Target, the RRM domain of human histone-lysine N-methyltransferase SETD1B: DEFYVGPVPPKQVTFAKLNDNIRENFLRDMCKKYGEVEEVEILYNPKTKKHLGIAKVVFATVRGAKDAVQHLHSTSVMGNIIHVELDTK
Starting antibody, heavy chain then light chain, each numbered sequentially from its first residue: VH: EVKLEESGGGLVQAGGSMKLSCVASGFTFSDYSMNWVRQSPEKGLEWVAEIHSEEFDYATHYAESVKGRFSISRDDSRSTVYLQMNNLRAEDTGIYYCTRFDGEGLPGLDYWGQGTSVTVSS VL: DIVLTQSPASLAVSPGQRATISCRPSESGSSSIYSILNWFQQKPGQPPKLLIYAASNLQSGVPARFTGSGSGTDFSLNIHPMEEDDIAMYFCQQAAFVPYTFGGGTKLEIK

This is the structural model for those sequences.
């Protein structure tokens, strides 16, 4: 909402416990079922450059973010039971 | 030398029960998700059930066709995965394979047992 | 559920020539997840044997004449040169999402 002046509505979702072979395109494709995806960021160890099993996805809408959490949290993806939650920021 | 050996199959009447076992060796069994996949001429290869390792709290999932009738379990101390099959139907007839899911690399069902035959008669 | 459509259902290839088997997943918009598409070989009386994982990676102990390629909605298994030992059924399989699903199979024969 372009008129919102309080805390940013939760349009960002954090994924955890991801298989470390999951890449940005995979996440984008998985998430686009729930809404337009603005950003995808996979977190890597700054020294070793290893995939940390954590990613952040920003949706265009709050509804898209909430739908993604609802449908994806605790599902089996590439052999992992993934954790998906809305970010408060 | 990963090895998986299924047992417990045979002939059973419709509505009956049967328990399959799969003994694993050659790898650290407790680190891997384990699966049952069955094969029949009519349906080809059909995934049946999975059970995750302790890391994922031994979570289980089932094909819709067996949900409520089949139960997958594991005993890590014996390197064994089980499939309890209840209220069997003719369409459950097939060869049942135990297979390992490799999640550390790129995912796949990388090793399979020889299979055990299940025939459900009416 | 992701449906995997294999073609052809049956294929006859002369020794030394190239065999190509295709697999098309049903889920559009999820196409990047199919980079984890696997290929299996099954000979009569034997269980399936993993050949290729994640579209293009050769499983240990599998001959280099097997290659996998593709992404998105179109994947292929290529066997070149074709040998008599390659007579088998071939299946594609997706391992991204439960339920794991398999293609209907392709019977490969010597012409």
């Amino acid at each position: 909402d372009e008129f919102y002046v309080g805390p940013v509505p939760p349009k960002q979702v954090t994924f955890a416990k991801l298989n470390d072979n999951i890449r940005e395109n995979f996440l984008r494709d998985m998430c686009k079922k729930y809404g337009e995806v603005e950003e995808v960021e996979i977190l890597y160890n700054p020294k070793t450059k290893k995939h940390l099993g954590i990613a952040k996805v920003v949706f265009a809408t709050v509804r898209g973010a909430k739908d993604a959490v609802q449908h994806l949290h605790s599902t089996s993806v590439m052999g992992n039971i993934i954790h998906v939650e809305l970010d408060t920021k | 030398e990963v090895k998986l050996e299924e047992s417990g199959g045979g002939l059973v009447q419709a509505g009956g029960s049967m328990k399959l076992s799969c003994v694993a060796s050659g790898f650290t069994f407790s680190d891997y998700s384990m699966n049952w996949v069955r094969q029949s001429p009519e349906k080809g290869l059909e995934w049946v059930a999975e059970i995750h390792s302790e890391e994922f709290d031994y979570a289980t999932h089932y094909a819709e066709s067996v949900k409520g009738r089949f139960s997958i379990s594991r005993d890590d101390s014996r390197s064994t995965v089980y499939l309890q099959m209840n209220n069997l139907r003719a369409e459950d007839t097939g060869i049942y394979y135990c297979t390992r899911f490799d999640g550390e690399g790129l995912p796949g069902l990388d090793y399979w047992g020889q299979g055990t035959s299940v025939t459900v008669s009416s | 559920d992701i449906v995997l459509t294999q073609s052809p259902a049956s294929l006859a290839v002369s020794p030394g020539q190239r065999a190509t088997i295709s697999c098309r997943p049903s889920e559009s918009g999820s196409s990047s997840i199919y980079s984890i598409l696997n290929w299996f070989q099954q000979k009569p009386g034997q269980p399936p044997k993993l050949l290729i994982y994640a579209a293009s990676n050769l499983q240990s102990g599998v001959p280099a004449r097997f290659t996998g390629s593709g992404s998105g909605t179109d994947f292929s298994l290529n066997i070149h040169p074709m040998e008599e030992d390659d007579i088998a059924m071939y299946f594609c399989q997706q391992a991204a999402f439960v339920p794991y699903t398999f293609g209907g199979g392709t019977k490969l024969e010597i012409k």
Every structure and every effect on binding described here is computed by a structural model; these are likely outcomes, but none has been verified by measurement.

The starting antibody is the first current lead. Light I33 lies in CDR-L1 and light F97 in CDR-L3. What happens in the mutant light I33S + light F97R?

Result: The mutant is predicted to weaken binding strongly, so the starting antibody remains the current lead. Light F97 rests against target F26, M30 and V77, whereas light I33 has no lasting contact with the target. In the mutant, the model cannot place either new residue reliably, so no replacement contacts can be read. A likely reason is that arginine brings a positive charge to a greasy patch that suits phenylalanine, though the two mutations are not tested apart.

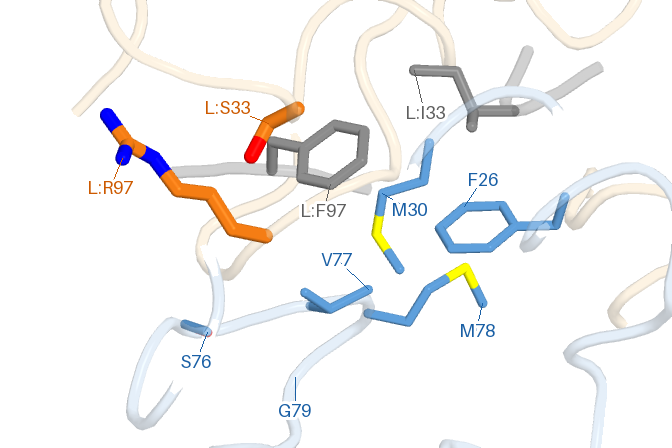
Close-up of light F97R and light I33S, with the old side chains in gray, the new ones in orange and target residues F26, M30, S76, V77, M78 and G79 in blue. The close-ups each come from a single predicted structure, whose polar contacts are dashed; the description keeps to bonds found in a majority of the models.

Heavy F56 is in CDR-H2, on the other side of the binding site from light F97. How does the mutant heavy F56T + light F97I compare with the current lead?

Result: Predicted affinity is lower, and the lead does not change. Heavy F56 covers target N80 and I81; threonine keeps only I81. Light F97 touches F26, M30 and V77; isoleucine keeps only F26. Light S30 and light S32 gain hydrogen bonds to D29 and to the backbone of F26, but these do not make up the difference in the prediction. Both new side chains are smaller and lack an aromatic ring, which probably explains the lost coverage.

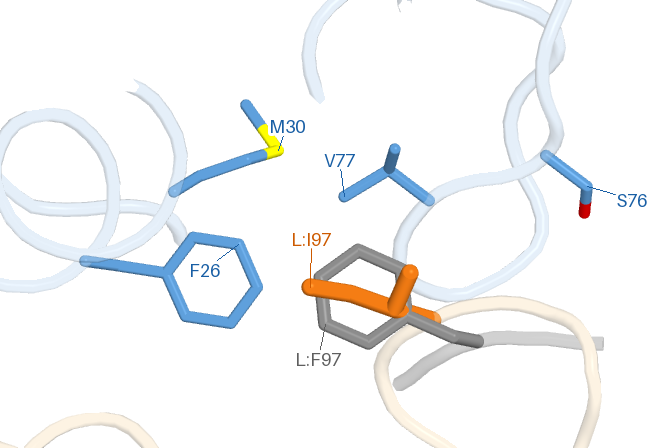
Close-up of light F97I with target residues F26, M30, S76 and V77.

Now heavy F56 is changed again, together with heavy F101 in CDR-H3. What should the mutant heavy F56P + heavy F101T do?

Result: It is expected to reduce affinity by a large margin, and the starting antibody is still the current lead. Before the change, heavy F56 lies on target N80 and I81, and heavy F101 on M78 and G79. Afterwards the model gives no trustworthy position for either residue. Two aromatic side chains disappear at once, which plausibly strips the heavy chain of much of its nonpolar contact; how much each one matters cannot be told from this pair.

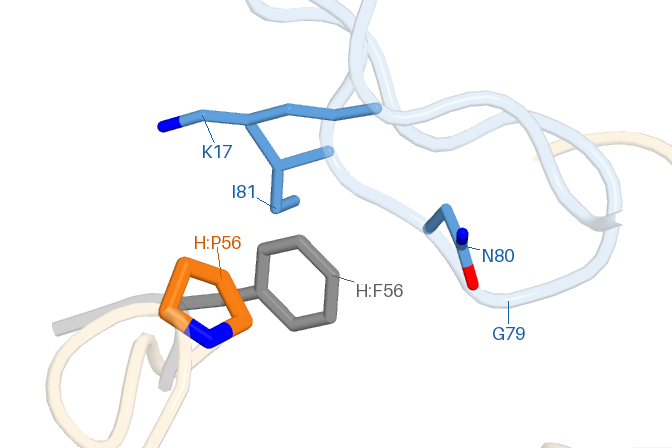
Close-up of heavy F56P with target residues K17, G79, N80 and I81.

Light S28 and light S35 are both in CDR-L1, and neither has a lasting contact with the target. Does the mutant light S28G + light S35Y make any difference?

Result: Yes, it is predicted to strengthen binding, and it becomes the current lead. Neither light G28 nor light Y35 gains a lasting contact of its own. The visible changes are at neighbors: light S30 now rests on target D29, and light V98 on S76. The contacts therefore do not show directly why the pair helps, and the credit cannot be divided between the two mutations.

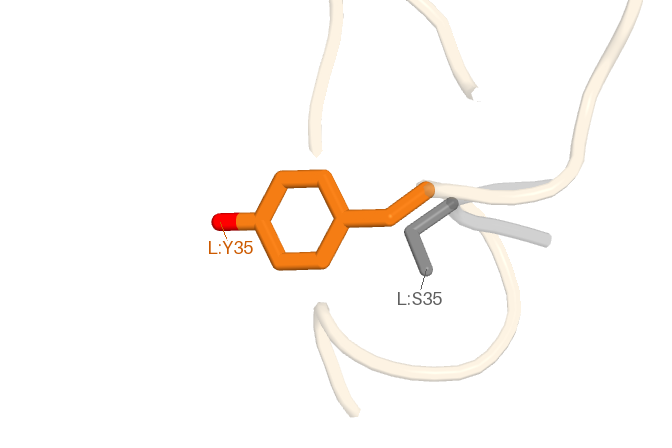
Close-up of light S35Y, with no target residue close enough to be drawn.

Heavy G105 sits in CDR-H3, where it only grazes target N21. Starting from the new lead, is the mutant heavy G105Y + light F97Y an improvement?

Result: No, the mutant is expected to hurt binding, and the lead is kept. The contact list hardly moves: heavy Y105 still only grazes N21, and light Y97 still lies against F26, M30 and V77. The contacts alone thus do not account for the drop. One possibility is that tyrosine's polar hydroxyl is less welcome than plain phenylalanine beside these nonpolar residues, but the change at heavy 105 could also contribute.

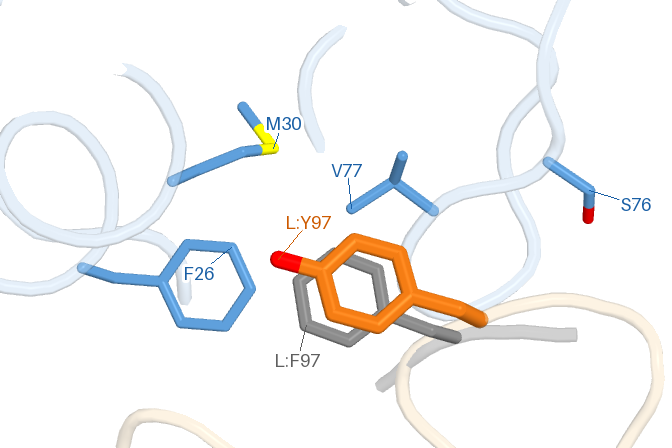
Close-up of light F97Y with target residues F26, M30, S76 and V77.

Two CDR-H3 residues come next: heavy F101, and heavy E104, which has no lasting contact with the target. What does the mutant heavy F101Y + heavy E104R do?

Result: Predicted affinity rises, and this mutant replaces the current lead. Heavy Y101 holds the same two target residues as phenylalanine did, M78 and G79. Heavy R104 makes slight contact with N21, where glutamate made none, while light S30 gives up its packing against D29. Tyrosine probably works here because it keeps the aromatic ring, but the gain belongs to the pair.

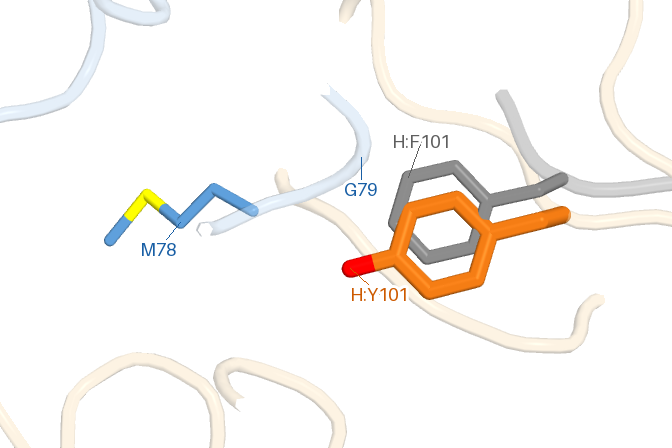
Close-up of heavy F101Y with target residues M78 and G79.

In the current lead, heavy 101 is now tyrosine. What follows when it becomes proline and CDR-L1 changes too, in the mutant heavy Y101P + light S30N?

Result: Binding is predicted to weaken greatly, so the lead stands. Heavy P101 loses the contact with target M78 and G79. Light S30 bonds to D29 through both its backbone and its side chain; light N30 keeps only the backbone bond. Heavy E50 and heavy H52 also lose their hydrogen bonds to S76, and the backbone bond to N19 passes from heavy G103 to heavy G105. Heavy H61 newly touches S76. Losing the aromatic ring at heavy 101 is a likely part of the cause.

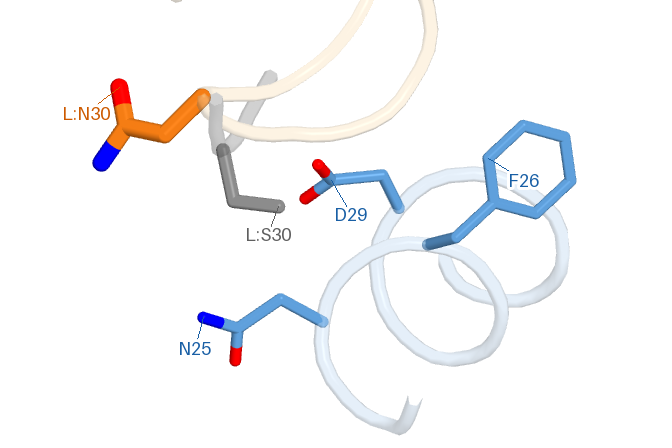
Close-up of light S30N with target residues N25, F26 and D29.

Heavy S33 in CDR-H1 barely reaches target G79, while heavy L106 in CDR-H3 lies on N21. Is the mutant heavy S33T + heavy L106F better or worse than the current lead?

Result: Neither, to any clear degree: predicted affinity is about the same, and the lead is retained. Heavy T33 keeps the marginal contact with G79. Heavy F106 now only brushes N21, so the larger side chain does not give a larger contact. Since the outcome scarcely moves, that contact may be worth little by itself, or the two mutations may offset each other.

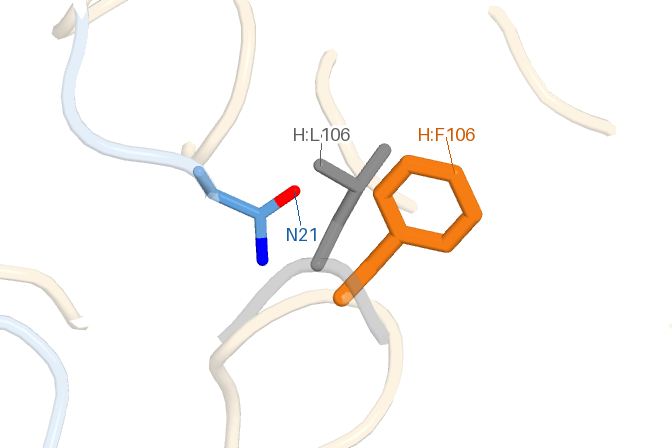
Close-up of heavy L106F with target residue N21.

Light S30 makes hydrogen bonds to target D29, and light S32, also in CDR-L1, rests on F26. What if both are replaced, in the mutant light S30D + light S32L?

Result: Predicted affinity is essentially unchanged, and the same design stays in the lead. This is surprising from the contacts, because both residues lose theirs: light D30 no longer bonds to D29, and light L32 no longer touches F26. An aspartate facing another aspartate is a poor match in charge, which fits the lost bonds. Why losing them costs so little is not visible in the contacts.

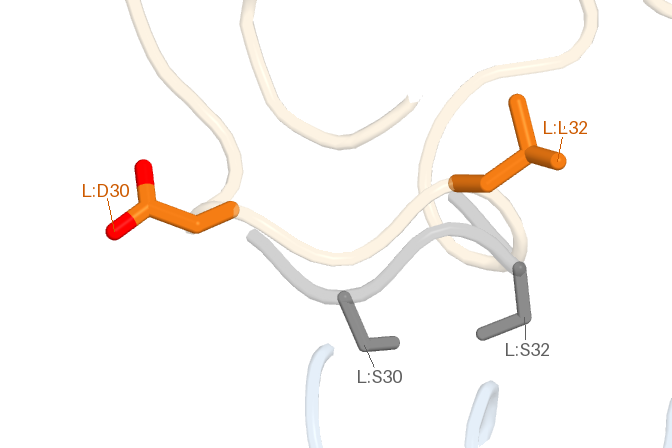
Close-up of light S32L and light S30D, the old binder laid onto the new pose, with no target residue close enough to be drawn.

Back in CDR-H3, heavy D102 has no lasting target contact, while heavy P107 lies against M78. How does the mutant heavy D102E + heavy P107S fare?

Result: It is expected to enhance affinity and is carried forward as the current lead. This happens although heavy S107 gives up M78 and heavy E102 gains nothing directly. Elsewhere, the backbone bond to target N21 moves from heavy G105 to heavy R104, and light Y35 now packs on F26. In exchange, light S30 loses its hydrogen bonds to D29. The gain may come from this rearrangement, but neither mutation can be singled out.

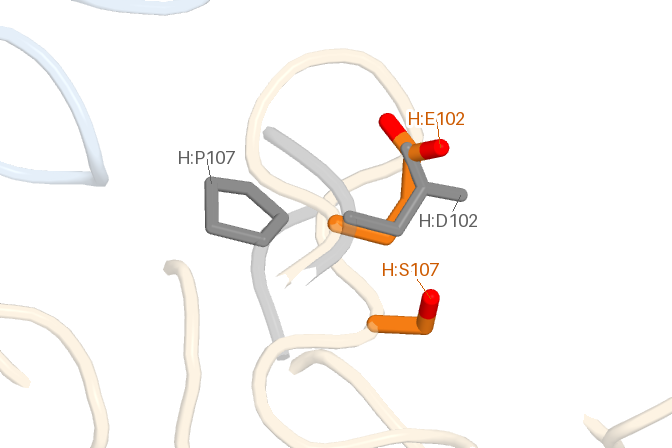
Close-up of heavy P107S and heavy D102E, the old binder laid onto the new pose, with no target residue close enough to be drawn.

In this lead, light Y35 lies on target N21, F26 and M78, and its side chain bonds to the backbone of R23. What is the effect of the mutant heavy Y101R + light Y35N?

Result: Predicted affinity falls sharply, and the lead holds. Light N35 loses every one of those contacts. Heavy R101 still lies on M78 and G79, yet the hydrogen bond from heavy E50 to S76 is gone. Asparagine is smaller than tyrosine and has no aromatic ring, which probably explains the empty space at light 35. Arginine's charge may also suit heavy 101 poorly, even where it stays in contact.

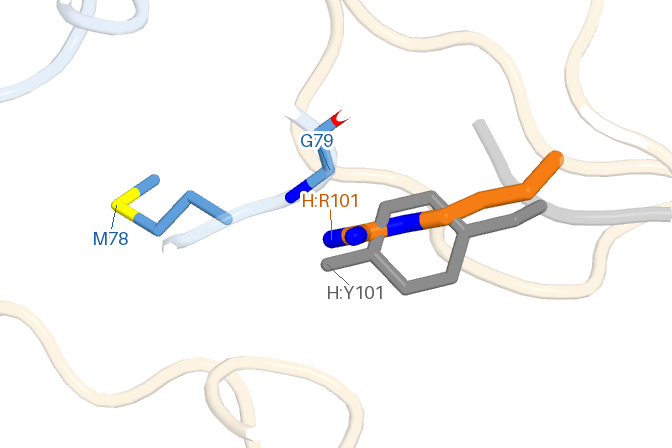
Close-up of heavy Y101R with target residues M78 and G79.

Light I36, in CDR-L1, lies on target M78. What does trimming it do when heavy S33 is also changed, in the mutant heavy S33T + light I36A?

Result: The mutant is predicted to weaken binding, and the lead is not replaced. Light A36 barely reaches M78, and heavy L106 loses its contact with N21. Heavy T33 only grazes G79. Alanine's smaller side chain is a natural explanation for the thinner contact with M78, but the outcome belongs to this combination and does not show that alanine is unfavorable in every setting.

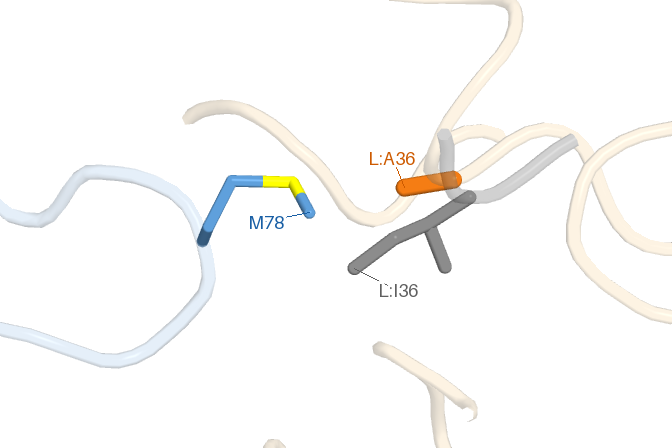
Close-up of light I36A with target residue M78.

Heavy G103, in CDR-H3, makes a backbone hydrogen bond to target N19. What does the mutant heavy Y101R + heavy G103E do to it, and to binding?

Result: It is expected to hurt binding severely; the current lead is unchanged. The model no longer positions either residue with confidence, so heavy Y101's contact with M78 and G79 and heavy G103's bond to N19 cannot be traced in the mutant. Two charged, bulky side chains replace an aromatic one and a residue with no side chain to speak of, which is probably hard for this close-fitting loop to absorb.

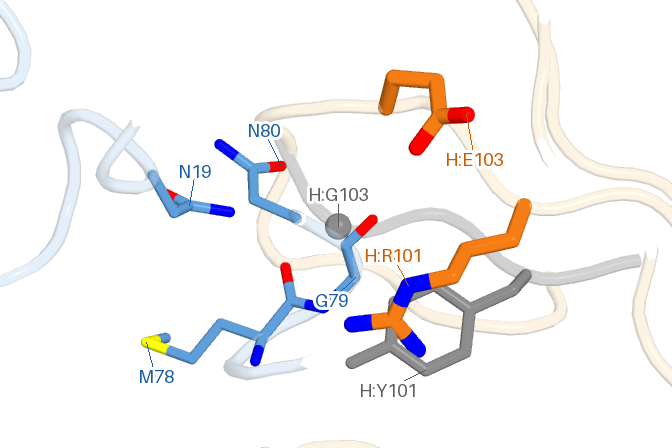
Close-up of heavy Y101R and heavy G103E with target residues N19, M78, G79 and N80.

The same arginine can be tried with a different partner. Light Y100, in CDR-L3, only skims target S76. Does the mutant heavy Y101R + light Y100L do any better?

Result: It does not: binding is predicted to be far weaker, leaving the lead in place. Again there is no dependable placement for either new residue. The position with the more substantial contact is heavy 101, where tyrosine rests on M78 and G79, so replacing its neutral aromatic ring with a charged chain is the likelier source of trouble. The change at light 100 may still add to it.

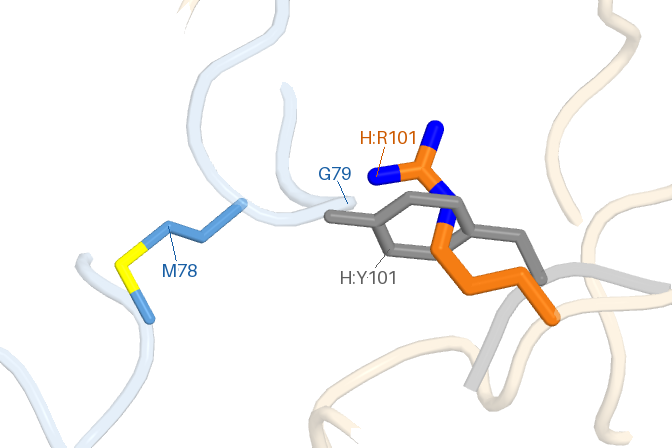
Close-up of heavy Y101R, the variant laid onto the earlier design's pose, with target residues M78 and G79.

Heavy E50, in CDR-H2, has a hydrogen bond to target S76. What should be expected of the mutant heavy E50R + heavy Y101P?

Result: A large loss of predicted affinity, with no change of lead. The model cannot settle on a position for heavy R50 or heavy P101. The lead's bond to S76 and its contact with M78 and G79 therefore have no visible replacement. Reversing the charge at heavy 50 and removing the aromatic ring at heavy 101 could each contribute, and this mutant does not separate them.

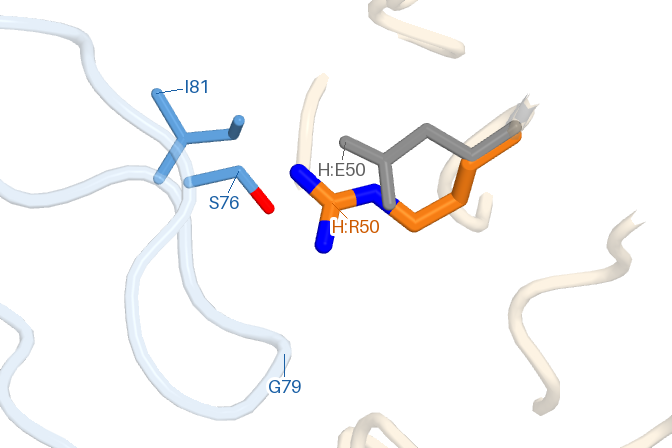
Close-up of heavy E50R, the variant laid onto the earlier design's pose, with target residues S76, G79 and I81.

Light I36A can also be paired with a change at heavy G105, which has no lasting target contact in the current lead. Where does the mutant heavy G105R + light I36A come out?

Result: Predicted affinity is higher, and the mutant becomes the current lead. This time light A36 still packs on target M78, while heavy R105 makes no lasting contact. Light S31 and light S32 now rest on D29, and the side chain of light Y35 adds a hydrogen bond to N25; heavy H52 gives up G79. The fuller CDR-L1 contacts fit the better prediction, but which mutation brings them about is not resolved.

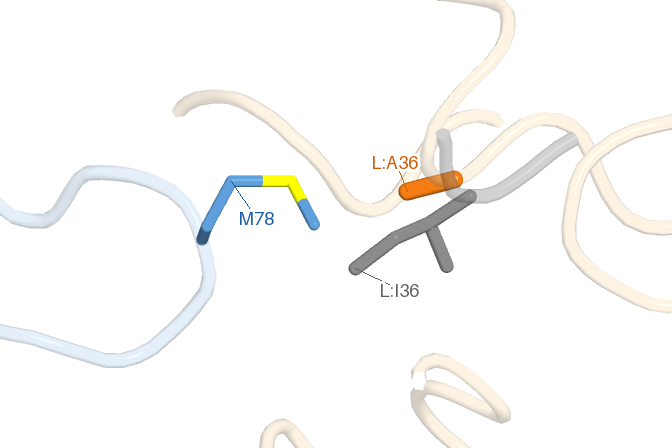
Close-up of light I36A with target residue M78.

Light Y35 now bonds to N25 and to the backbone of R23, and packs on R23, F26 and M78. What becomes of this in the mutant light Y35D + light Y100H?

Result: The mutant is expected to reduce affinity, and the lead remains as it was. Light D35 keeps none of tyrosine's contacts, and light H100 loses the faint touch on S76. Light S31 also leaves N25, and light S32 loses its backbone bond to D29. New packing by heavy H52 on G79 and light A96 on M78 does not restore the prediction. Aspartate is small, charged and not aromatic, so it probably cannot stand in for tyrosine.

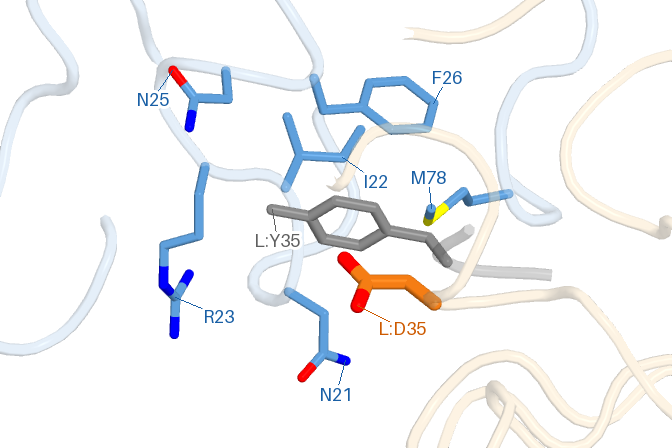
Close-up of light Y35D with target residues N21, I22, R23, N25, F26 and M78.

Arginine at light 35 is longer than aspartate and could reach the target. Is that enough in the mutant heavy L106S + light Y35R?

Result: No, this mutant is predicted to weaken binding greatly, and it is not carried forward. Light R35 does reach F26 and M78 and bonds to the backbone of N21, but it sits near R23, which has the same positive charge. Heavy S106 swaps leucine's packing on N21 for a hydrogen bond. Light S31 and light S32 also lose contacts with D29. Repulsion between like charges is a probable factor, though the heavy-chain change may share the blame.

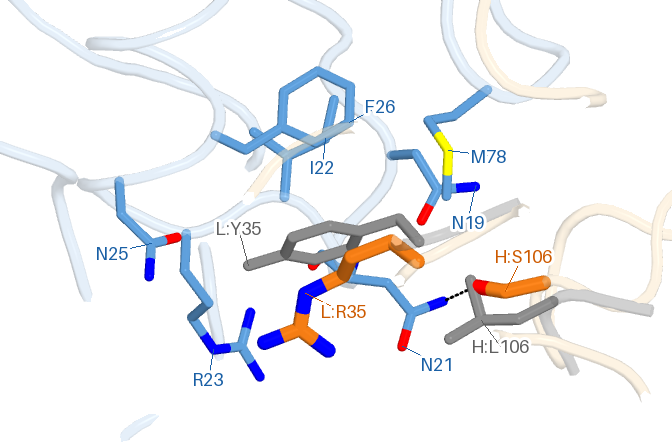
Close-up of light Y35R and heavy L106S with target residues N19, N21, I22, R23, N25, F26 and M78.

The best design overall is the mutant heavy G105R + light I36A, which also carries light S28G, light S35Y, heavy F101Y, heavy E104R, heavy D102E and heavy P107S. Its binding is predicted to be far stronger than the starting antibody's, with a confidently modelled interface.
Final antibody, heavy chain then light chain: VH: EVKLEESGGGLVQAGGSMKLSCVASGFTFSDYSMNWVRQSPEKGLEWVAEIHSEEFDYATHYAESVKGRFSISRDDSRSTVYLQMNNLRAEDTGIYYCTRYEGRRLSGLDYWGQGTSVTVSS VL: DIVLTQSPASLAVSPGQRATISCRPSEGGSSSIYYALNWFQQKPGQPPKLLIYAASNLQSGVPARFTGSGSGTDFSLNIHPMEEDDIAMYFCQQAAFVPYTFGGGTKLEIK

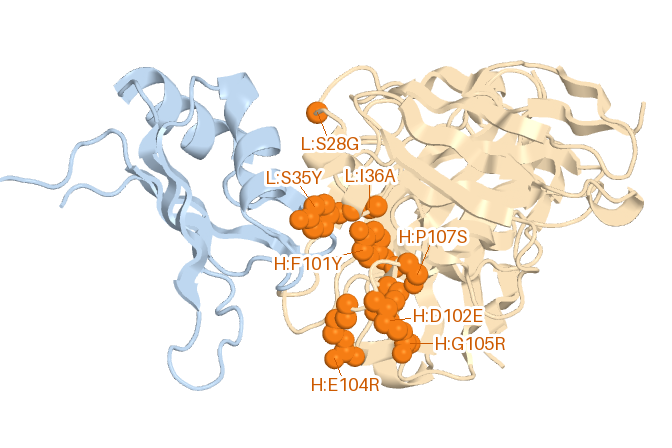
The whole final complex, with the target in pale blue, the binder in pale orange and the side chains that differ from the start as orange spheres.

What does this target want from a binder? The predictions favor aromatic side chains at a few positions. Light 97 is best left as phenylalanine against F26, M30 and V77: arginine, isoleucine and even tyrosine all come with weaker predicted binding, each alongside a second mutation. Heavy 101 favors tyrosine on M78 and G79; threonine, proline and arginine all appear in mutants with large predicted losses, and arginine does so with three different partners. Light 35 favors tyrosine, which packs on R23, F26 and M78 and bonds to N25; asparagine, aspartate and arginine are all poor replacements there. Heavy 56 favors phenylalanine, which covers K17, N80 and I81 in the final design.

Polar residues have a supporting role. Heavy E50 and heavy H52 bond to S76, light S32 bonds to D29, and light E27 forms a salt bridge with K33. The backbone of heavy G103 bonds to N19, and glutamate at that position appears only in a mutant that is predicted to fail badly. Light 36 can be as small as alanine in the right setting, and heavy 107 does not need proline.

The predictions advise against putting charge at light 97, light 35 or heavy 101, and against proline at heavy 56 or heavy 101. They also caution against judging a mutation by its own contacts alone, since several of the predicted gains appear with changes at neighboring residues. Because the mutations are always tested in pairs, each of these lessons is a well-supported guess about a position, not an isolated measurement.